Mutating a minibinder against a pyridoxamine 5'-phosphate oxidase family protein

The target is a pyridoxamine 5'-phosphate oxidase family protein from Chloroflexota.

Target sequence: MGTLHLPPEVEAVFREFRTCEFTTVNRQGQPLTWPTEPYYDAPEGRLIVTASIAFPVKAYNARRHPQVAMLFSDPTGAPLSDPPAVLVQGEATVTELVDDPAWSYAMFKESVLRQPRARSFVSNPLARRLFTFQFQRLAICVQPQRILVWPRGDRGQTPTELEVRYVE

Starting binder sequence: SNKEFIERVKERFVEILEDILDAIFEVFGDIMSDEEKKAVKMGVFLFFAKGNEPYVEDYELYNKLLKMILNDDPTPEEFVDLHAEIFA

Computed backbone of the complex, before any changes:
């Protein structure tokens, strides 16, 4: 795929939000929603949610039932002024545990750049071993199929639906 | 397959739990009683069990996992097997 064709304010949400509400469907067909850290893979035109291999349930759910949702409703911690709220509905692909090492490094580096306190944990050999579970991730790669946008997060308004299109 | 994916996640989880316990005991094991080591192991398993609590569908099985942790001194593999039965 290529880069998604997005309004600048929507792209900013994907790049800057610290959390999204991620919905998967369990074995019984029940939607379950939990706040997660999103990542925007702009070159591949997809969104990513990760799960520690020690907390794999959302990955199990998304692998079994690929239809997932990501709601960007809480701008806390993002350097954005009155950002839109964004709902993404899409299809998930979950990585195998034997991930591409280059991709895993890119994800880890991005997380460290966004959360400077994490740097102190990687400098201590005991801490590195105790926190290995945080750095061993399953990636839930979400290909957007439908994107709804509420300007300034005002969910009382009719949302705008974006056509999912790729620049390249 | 989905079964193969689950088994690989379980295997890696077991390895991580083993290394966490090894790391703690390599540093502190000489100054810990057997009962303190059991308590540390219990705490580690409880941390990883409770992290998935929002996704629990079958609370009878989940309570069985908690009772195993508290009462049976499970191995990492025994813990992960029941954990996967609940959540996978």

Every structure here, and every gain, loss or tie in binding, is computed rather than measured.

Round 1. The short version for F48H: binding is predicted to be far worse. In binder helix 2, F48 nestles against target A54, F55 and F133, whereas histidine only grazes them. Binder V27 also loses target L126. The likely cause is that a smaller, more polar ring suits this hydrophobic patch poorly. F48 stays.

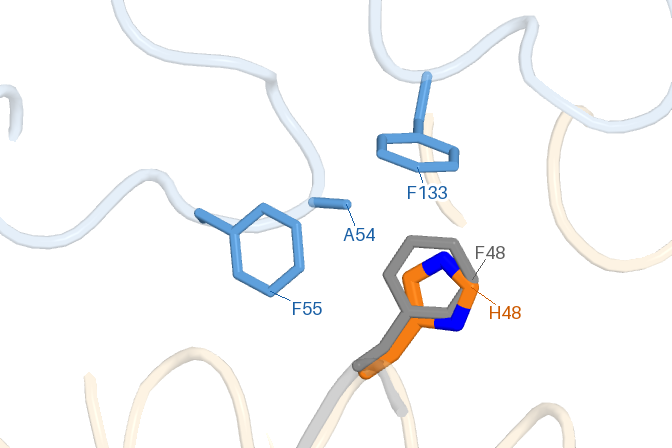
F48H beside target A54, F55 and F133, with the old side chain gray, the new one orange and target residues blue. Only one of the repeated predictions is pictured each time, with dashes for its possible hydrogen bonds; the description keeps to bonds found in a majority of the models.

Round 2. For N2Q+F87H, predicted binding to the target is much lower. In binder helix 1, the longer Q2 hydrogen bonds to target R63 and the backbone of target Y60, where N2 only brushed R63. In helix 4, F87 rested on target V57, but H87 merely skims target P35. The binder shifts, and its F47 and N52 lose contacts around target A54, F55 and F133. Neither mutation can be blamed alone, and both are dropped.

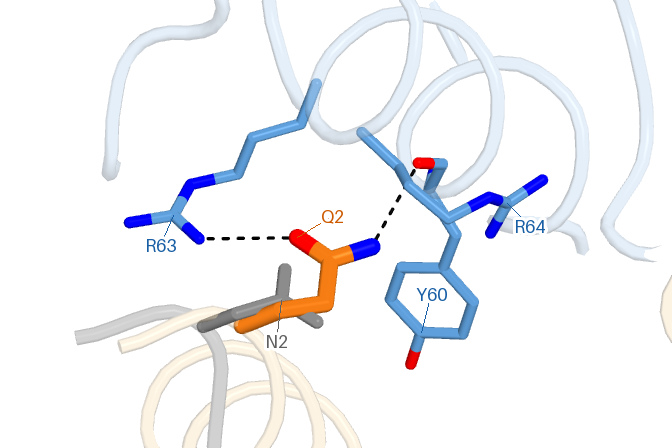
N2Q with target Y60, R63 and R64.

Round 3. Should F48Q+P54A be made, recognition of the target is expected to deteriorate. Both sit in binder helix 2. Alanine keeps the proline's contact with target W34, while Q48 loses target F133 and hardly reaches target A54 and F55. Binder F47 leaves F133 too. Round 1 makes the loss of F48 the natural suspect, though P54A may contribute. Neither is kept.

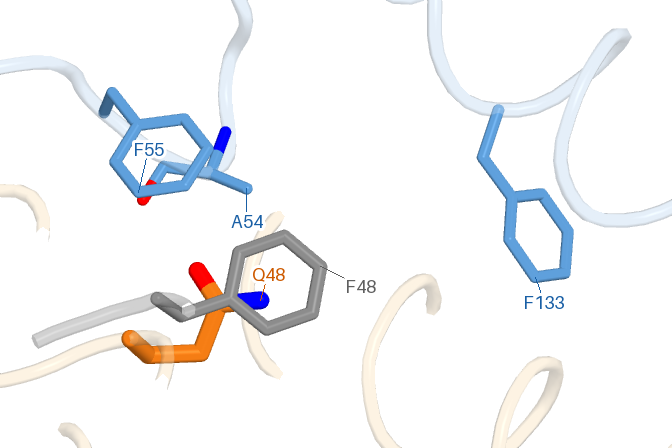
F48Q with target A54, F55 and F133.

Round 4. Here's my read on N2D+N52F: probably no real difference in predicted affinity. Binder D2 forms a salt bridge with target R63. In helix 2, F52 still lies against target F55, but gives up the asparagine's hydrogen bond to the target A54 backbone and its contact with target V57. Gains and losses may cancel, or each may be small. The starting design remains the best design so far.

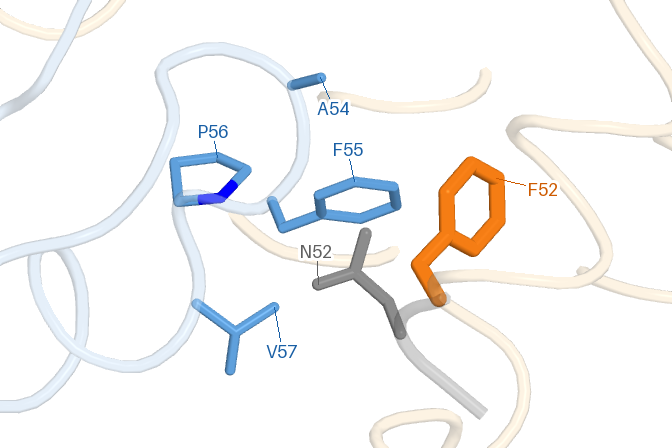
N52F with target A54, F55, P56 and V57.

Round 5. Against the target, V9A makes for an essentially unchanged binder in the prediction. V9, in binder helix 1, sits among target P56, Y60, L97 and L138, and alanine meets target I53 instead. Despite the valine's broad contacts, a smaller nonpolar side chain seems adequate here. The mutation is not carried forward.

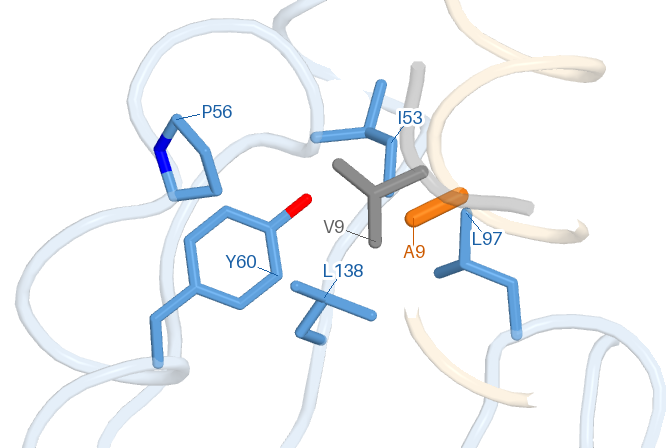
V9A with target I53, P56, Y60, L97 and L138.

Round 6. The short version for F5D+G51Y: far worse predicted binding. The ring of F5, in binder helix 1, lies against target Y60, R63, V94 and L138. Aspartate trades that packing for a salt bridge to R63 and brings its negative charge near target E96. Binder V9 loses most of its packing as well. In helix 2, Y51 leans on target F55, which glycine scarcely reached. Losing the F5 ring is a plausible cause, but this pair does not isolate it. Both are discarded.

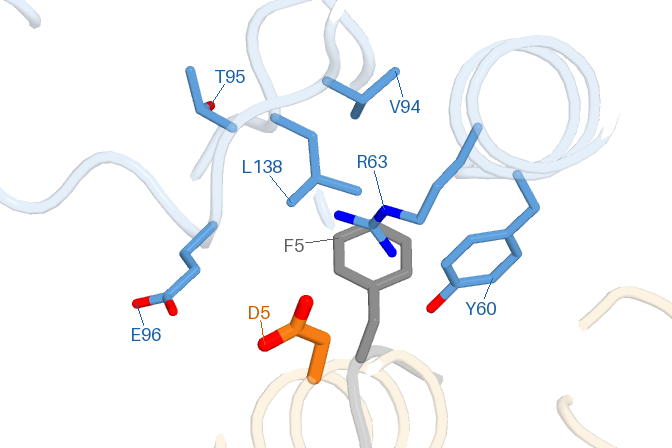
F5D with target Y60, R63, V94, E96 and L138.

Round 7. For N52F alone, computed binding to the target is about steady. Again the ring keeps target F55 but loses target V57 and the hydrogen bond to target A54. Elsewhere, binder H83 and F87 pick up target P56 and Y60, respectively, while binder I6 and V9 let go of Y60. The hydrogen bond appears replaceable, and comparison with round 4 suggests that N2D adds little in this setting. N52 stays.

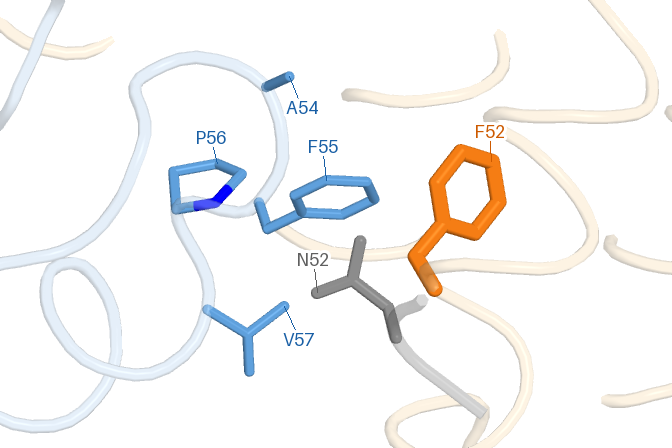
N52F with target A54, F55, P56 and V57.

Round 8. Should F5E be made, recognition of the target is predicted to deteriorate sharply. Glutamate abandons the ring's site for target E96 and L97, hydrogen bonding to the L97 backbone but placing like charges together at E96. Binder V9 loses target P56 and Y60. Here a change at position 5 is enough by itself, probably through lost hydrophobic packing and charge repulsion, which also fits round 6. F5 stays.

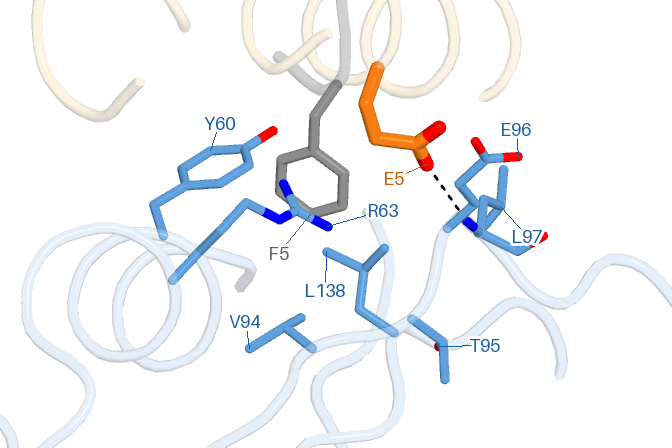
F5E with target Y60, R63, V94, E96, L97 and L138.

Round 9. My read on E26G: probably no real difference in computed affinity. E26, late in binder helix 1, forms a salt bridge with target R129, and glycine makes no lasting contact. Binder D19 also pairs with R129, which may explain why this bridge is dispensable. The mutation is set aside.

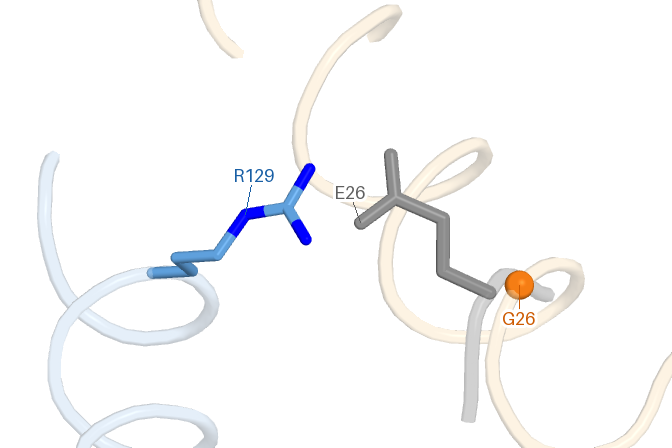
E26G with target R129.

Round 10. Against the target, P76V makes for a better binder, as modelled. Neither proline nor valine at this position in binder helix 4 holds a contact with the target. Elsewhere, binder R12 gains a salt bridge to target D99 and binder Y55 meets target K58, while binder E57 loses its hydrogen bond to target N26. An indirect effect on the binder's fold is possible, but the contacts do not establish a cause. The P76V variant becomes the best design so far.

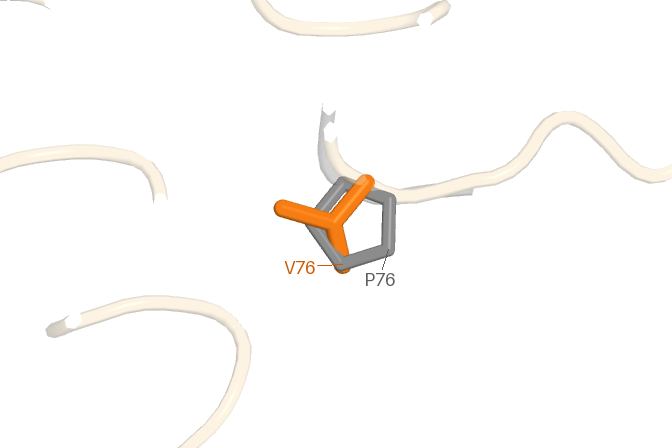
P76V, with no target residue near enough to be drawn.

Round 11. The short version for A23V+F48D: binding is computed to be far worse. In binder helix 1, V23 keeps target R129 and adds target L130, which binder I20 loses. D48 makes only glancing contact with target A54 and F55, and both it and binder F47 are parted from target F133. A charge is probably costly on this nonpolar patch, in line with the other F48 replacements, although A23V is untested alone. Neither is kept.

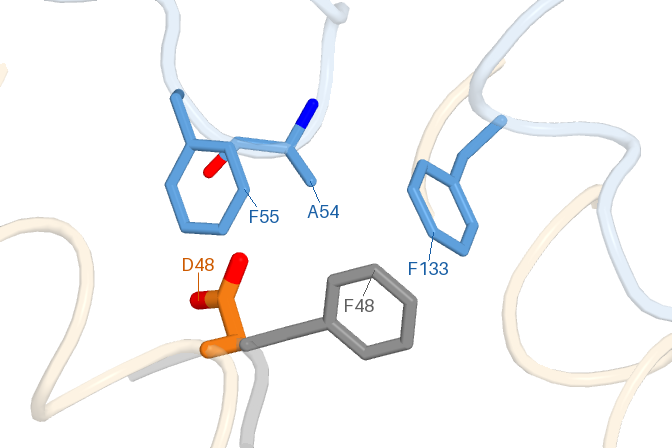
F48D with target A54, F55 and F133.

Round 12. For N2D+V27E, predicted binding to the target is roughly steady. In the best design so far, binder N2 hydrogen bonds to target R63, and aspartate turns this into a salt bridge. In helix 1, E27 largely gives up the valine's hold on target L126, but binder F28 moves onto that leucine, perhaps compensating. The pair is not adopted.

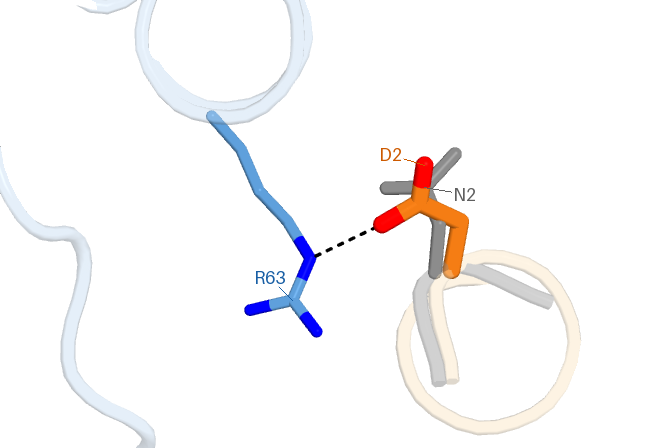
N2D with target R63.

Round 13. Should N2D+F87V be made, recognition of the target is expected to improve. Binder D2 again pairs with target R63. In helix 4, V87 fits against target P56 as well as V57, the phenylalanine's partner, while binder V9 and N52 withdraw from P56 and V57, respectively. Binder E57 loses a salt bridge to target R27. The earlier neutral pairs containing N2D hint that the compact valine matters, but without F87V alone the credit belongs to the pair. Both join P76V in the best design so far.

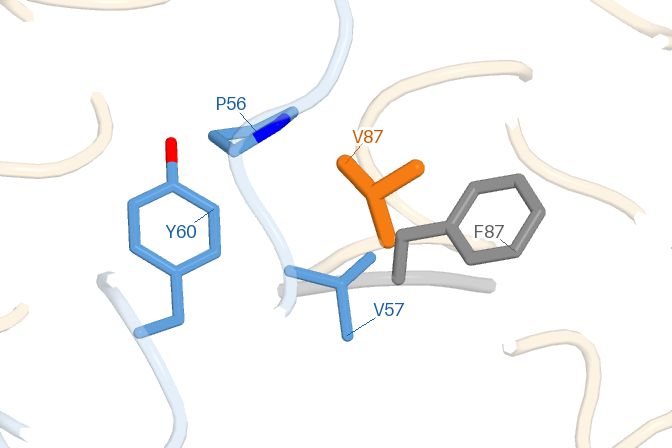
F87V with target P56, V57 and Y60.

Round 14. Here's my read on I86V: probably no real change in modelled affinity. In the best design so far, this residue of binder helix 4 has no persistent target contact, and valine makes none either. Trimming it presumably leaves the interface alone. I86 stays.

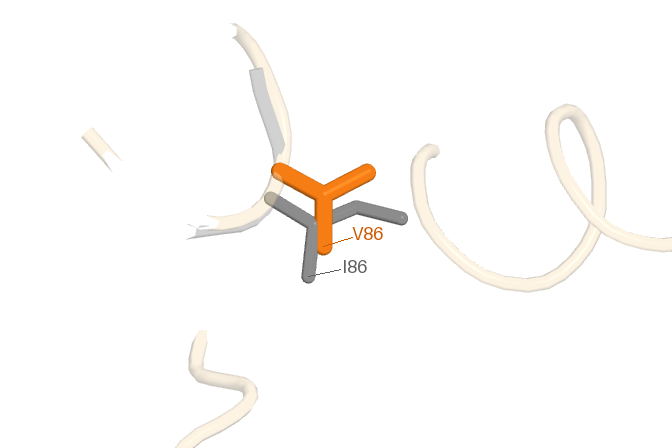
I86V, with no target residue close enough to show.

Round 15. Against the target, Y55L+V87M is predicted to make for a worse binder. In binder helix 2, Y55 spans target L32 and V57, while leucine reaches only V57. The longer M87 keeps target V57 but exchanges target P56 for Y60. Both replacements are hydrophobic, so shape is the likelier problem, though either could be responsible. Both are dropped.

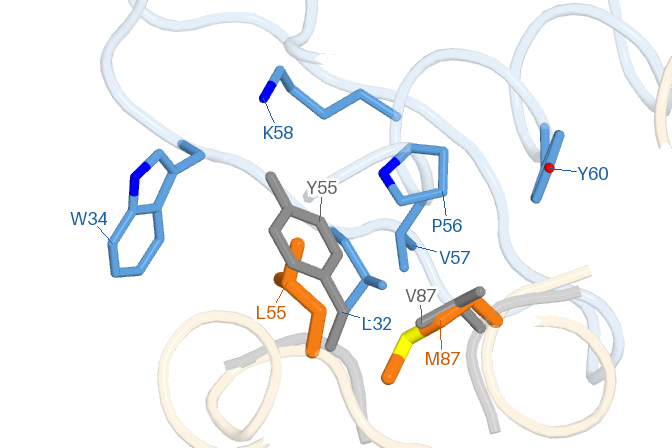
Y55L+V87M with target L32, P56, V57 and Y60.

Round 16. The short version for I16L: likely no change in predicted binding. In binder helix 1, leucine retains the isoleucine's contacts with target I53, T132 and F133 but loses target Q136. Binder H83 gains a hydrogen bond to the target A54 backbone, and binder R12 slips off target I53. The site seems to accept either branched hydrophobic side chain. I16 stays.

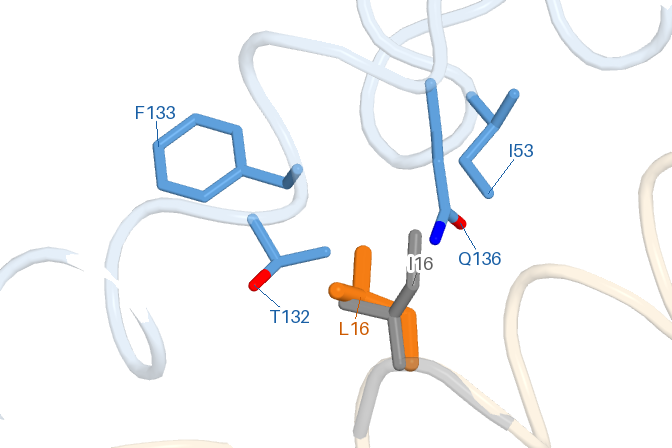
I16L with target I53, T132, F133 and Q136.

The best design overall comes from round 13 and carries N2D+P76V+F87V. It is predicted to bind better than the start, and its interface is modelled with confidence.

Final binder sequence: SDKEFIERVKERFVEILEDILDAIFEVFGDIMSDEEKKAVKMGVFLFFAKGNEPYVEDYELYNKLLKMILNDDPTVEEFVDLHAEIVA

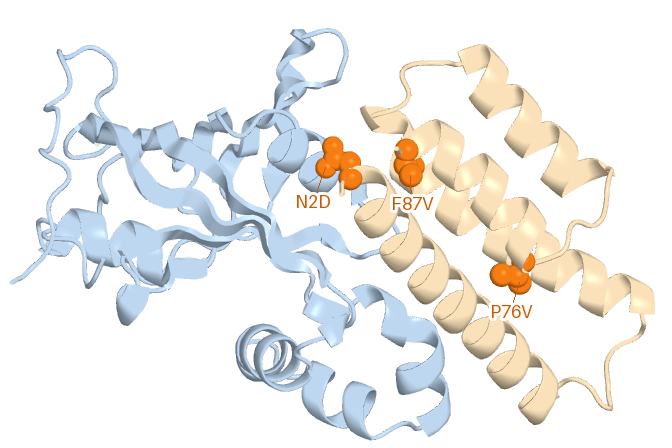
The final complex, with the target pale blue, the binder pale orange and the side chains of N2D+P76V+F87V as orange spheres.

For this target, the predictions most clearly favor keeping binder F5 against target Y60, R63, V94 and L138, and binder F48 against target A54, F55 and F133. Both sites seem to want a large nonpolar side chain, although only polar or charged alternatives were tried. On the weaker evidence of paired mutations, they favor a compact valine at binder 87 against target P56 and V57, alongside binder D2 facing target R63, and a tyrosine at binder 55 reaching target L32. They also prefer valine to proline at binder 76, outside the direct interface.

There is more latitude at binder positions 9, 16, 26, 52 and 86, where the substitutions tried alone leave predicted binding about the same. The changes to avoid are polar or charged residues at binder 48 and acidic ones at binder 5, near target E96. In these models, a new hydrogen bond or salt bridge at position 5 does not make up for the loss of its ring.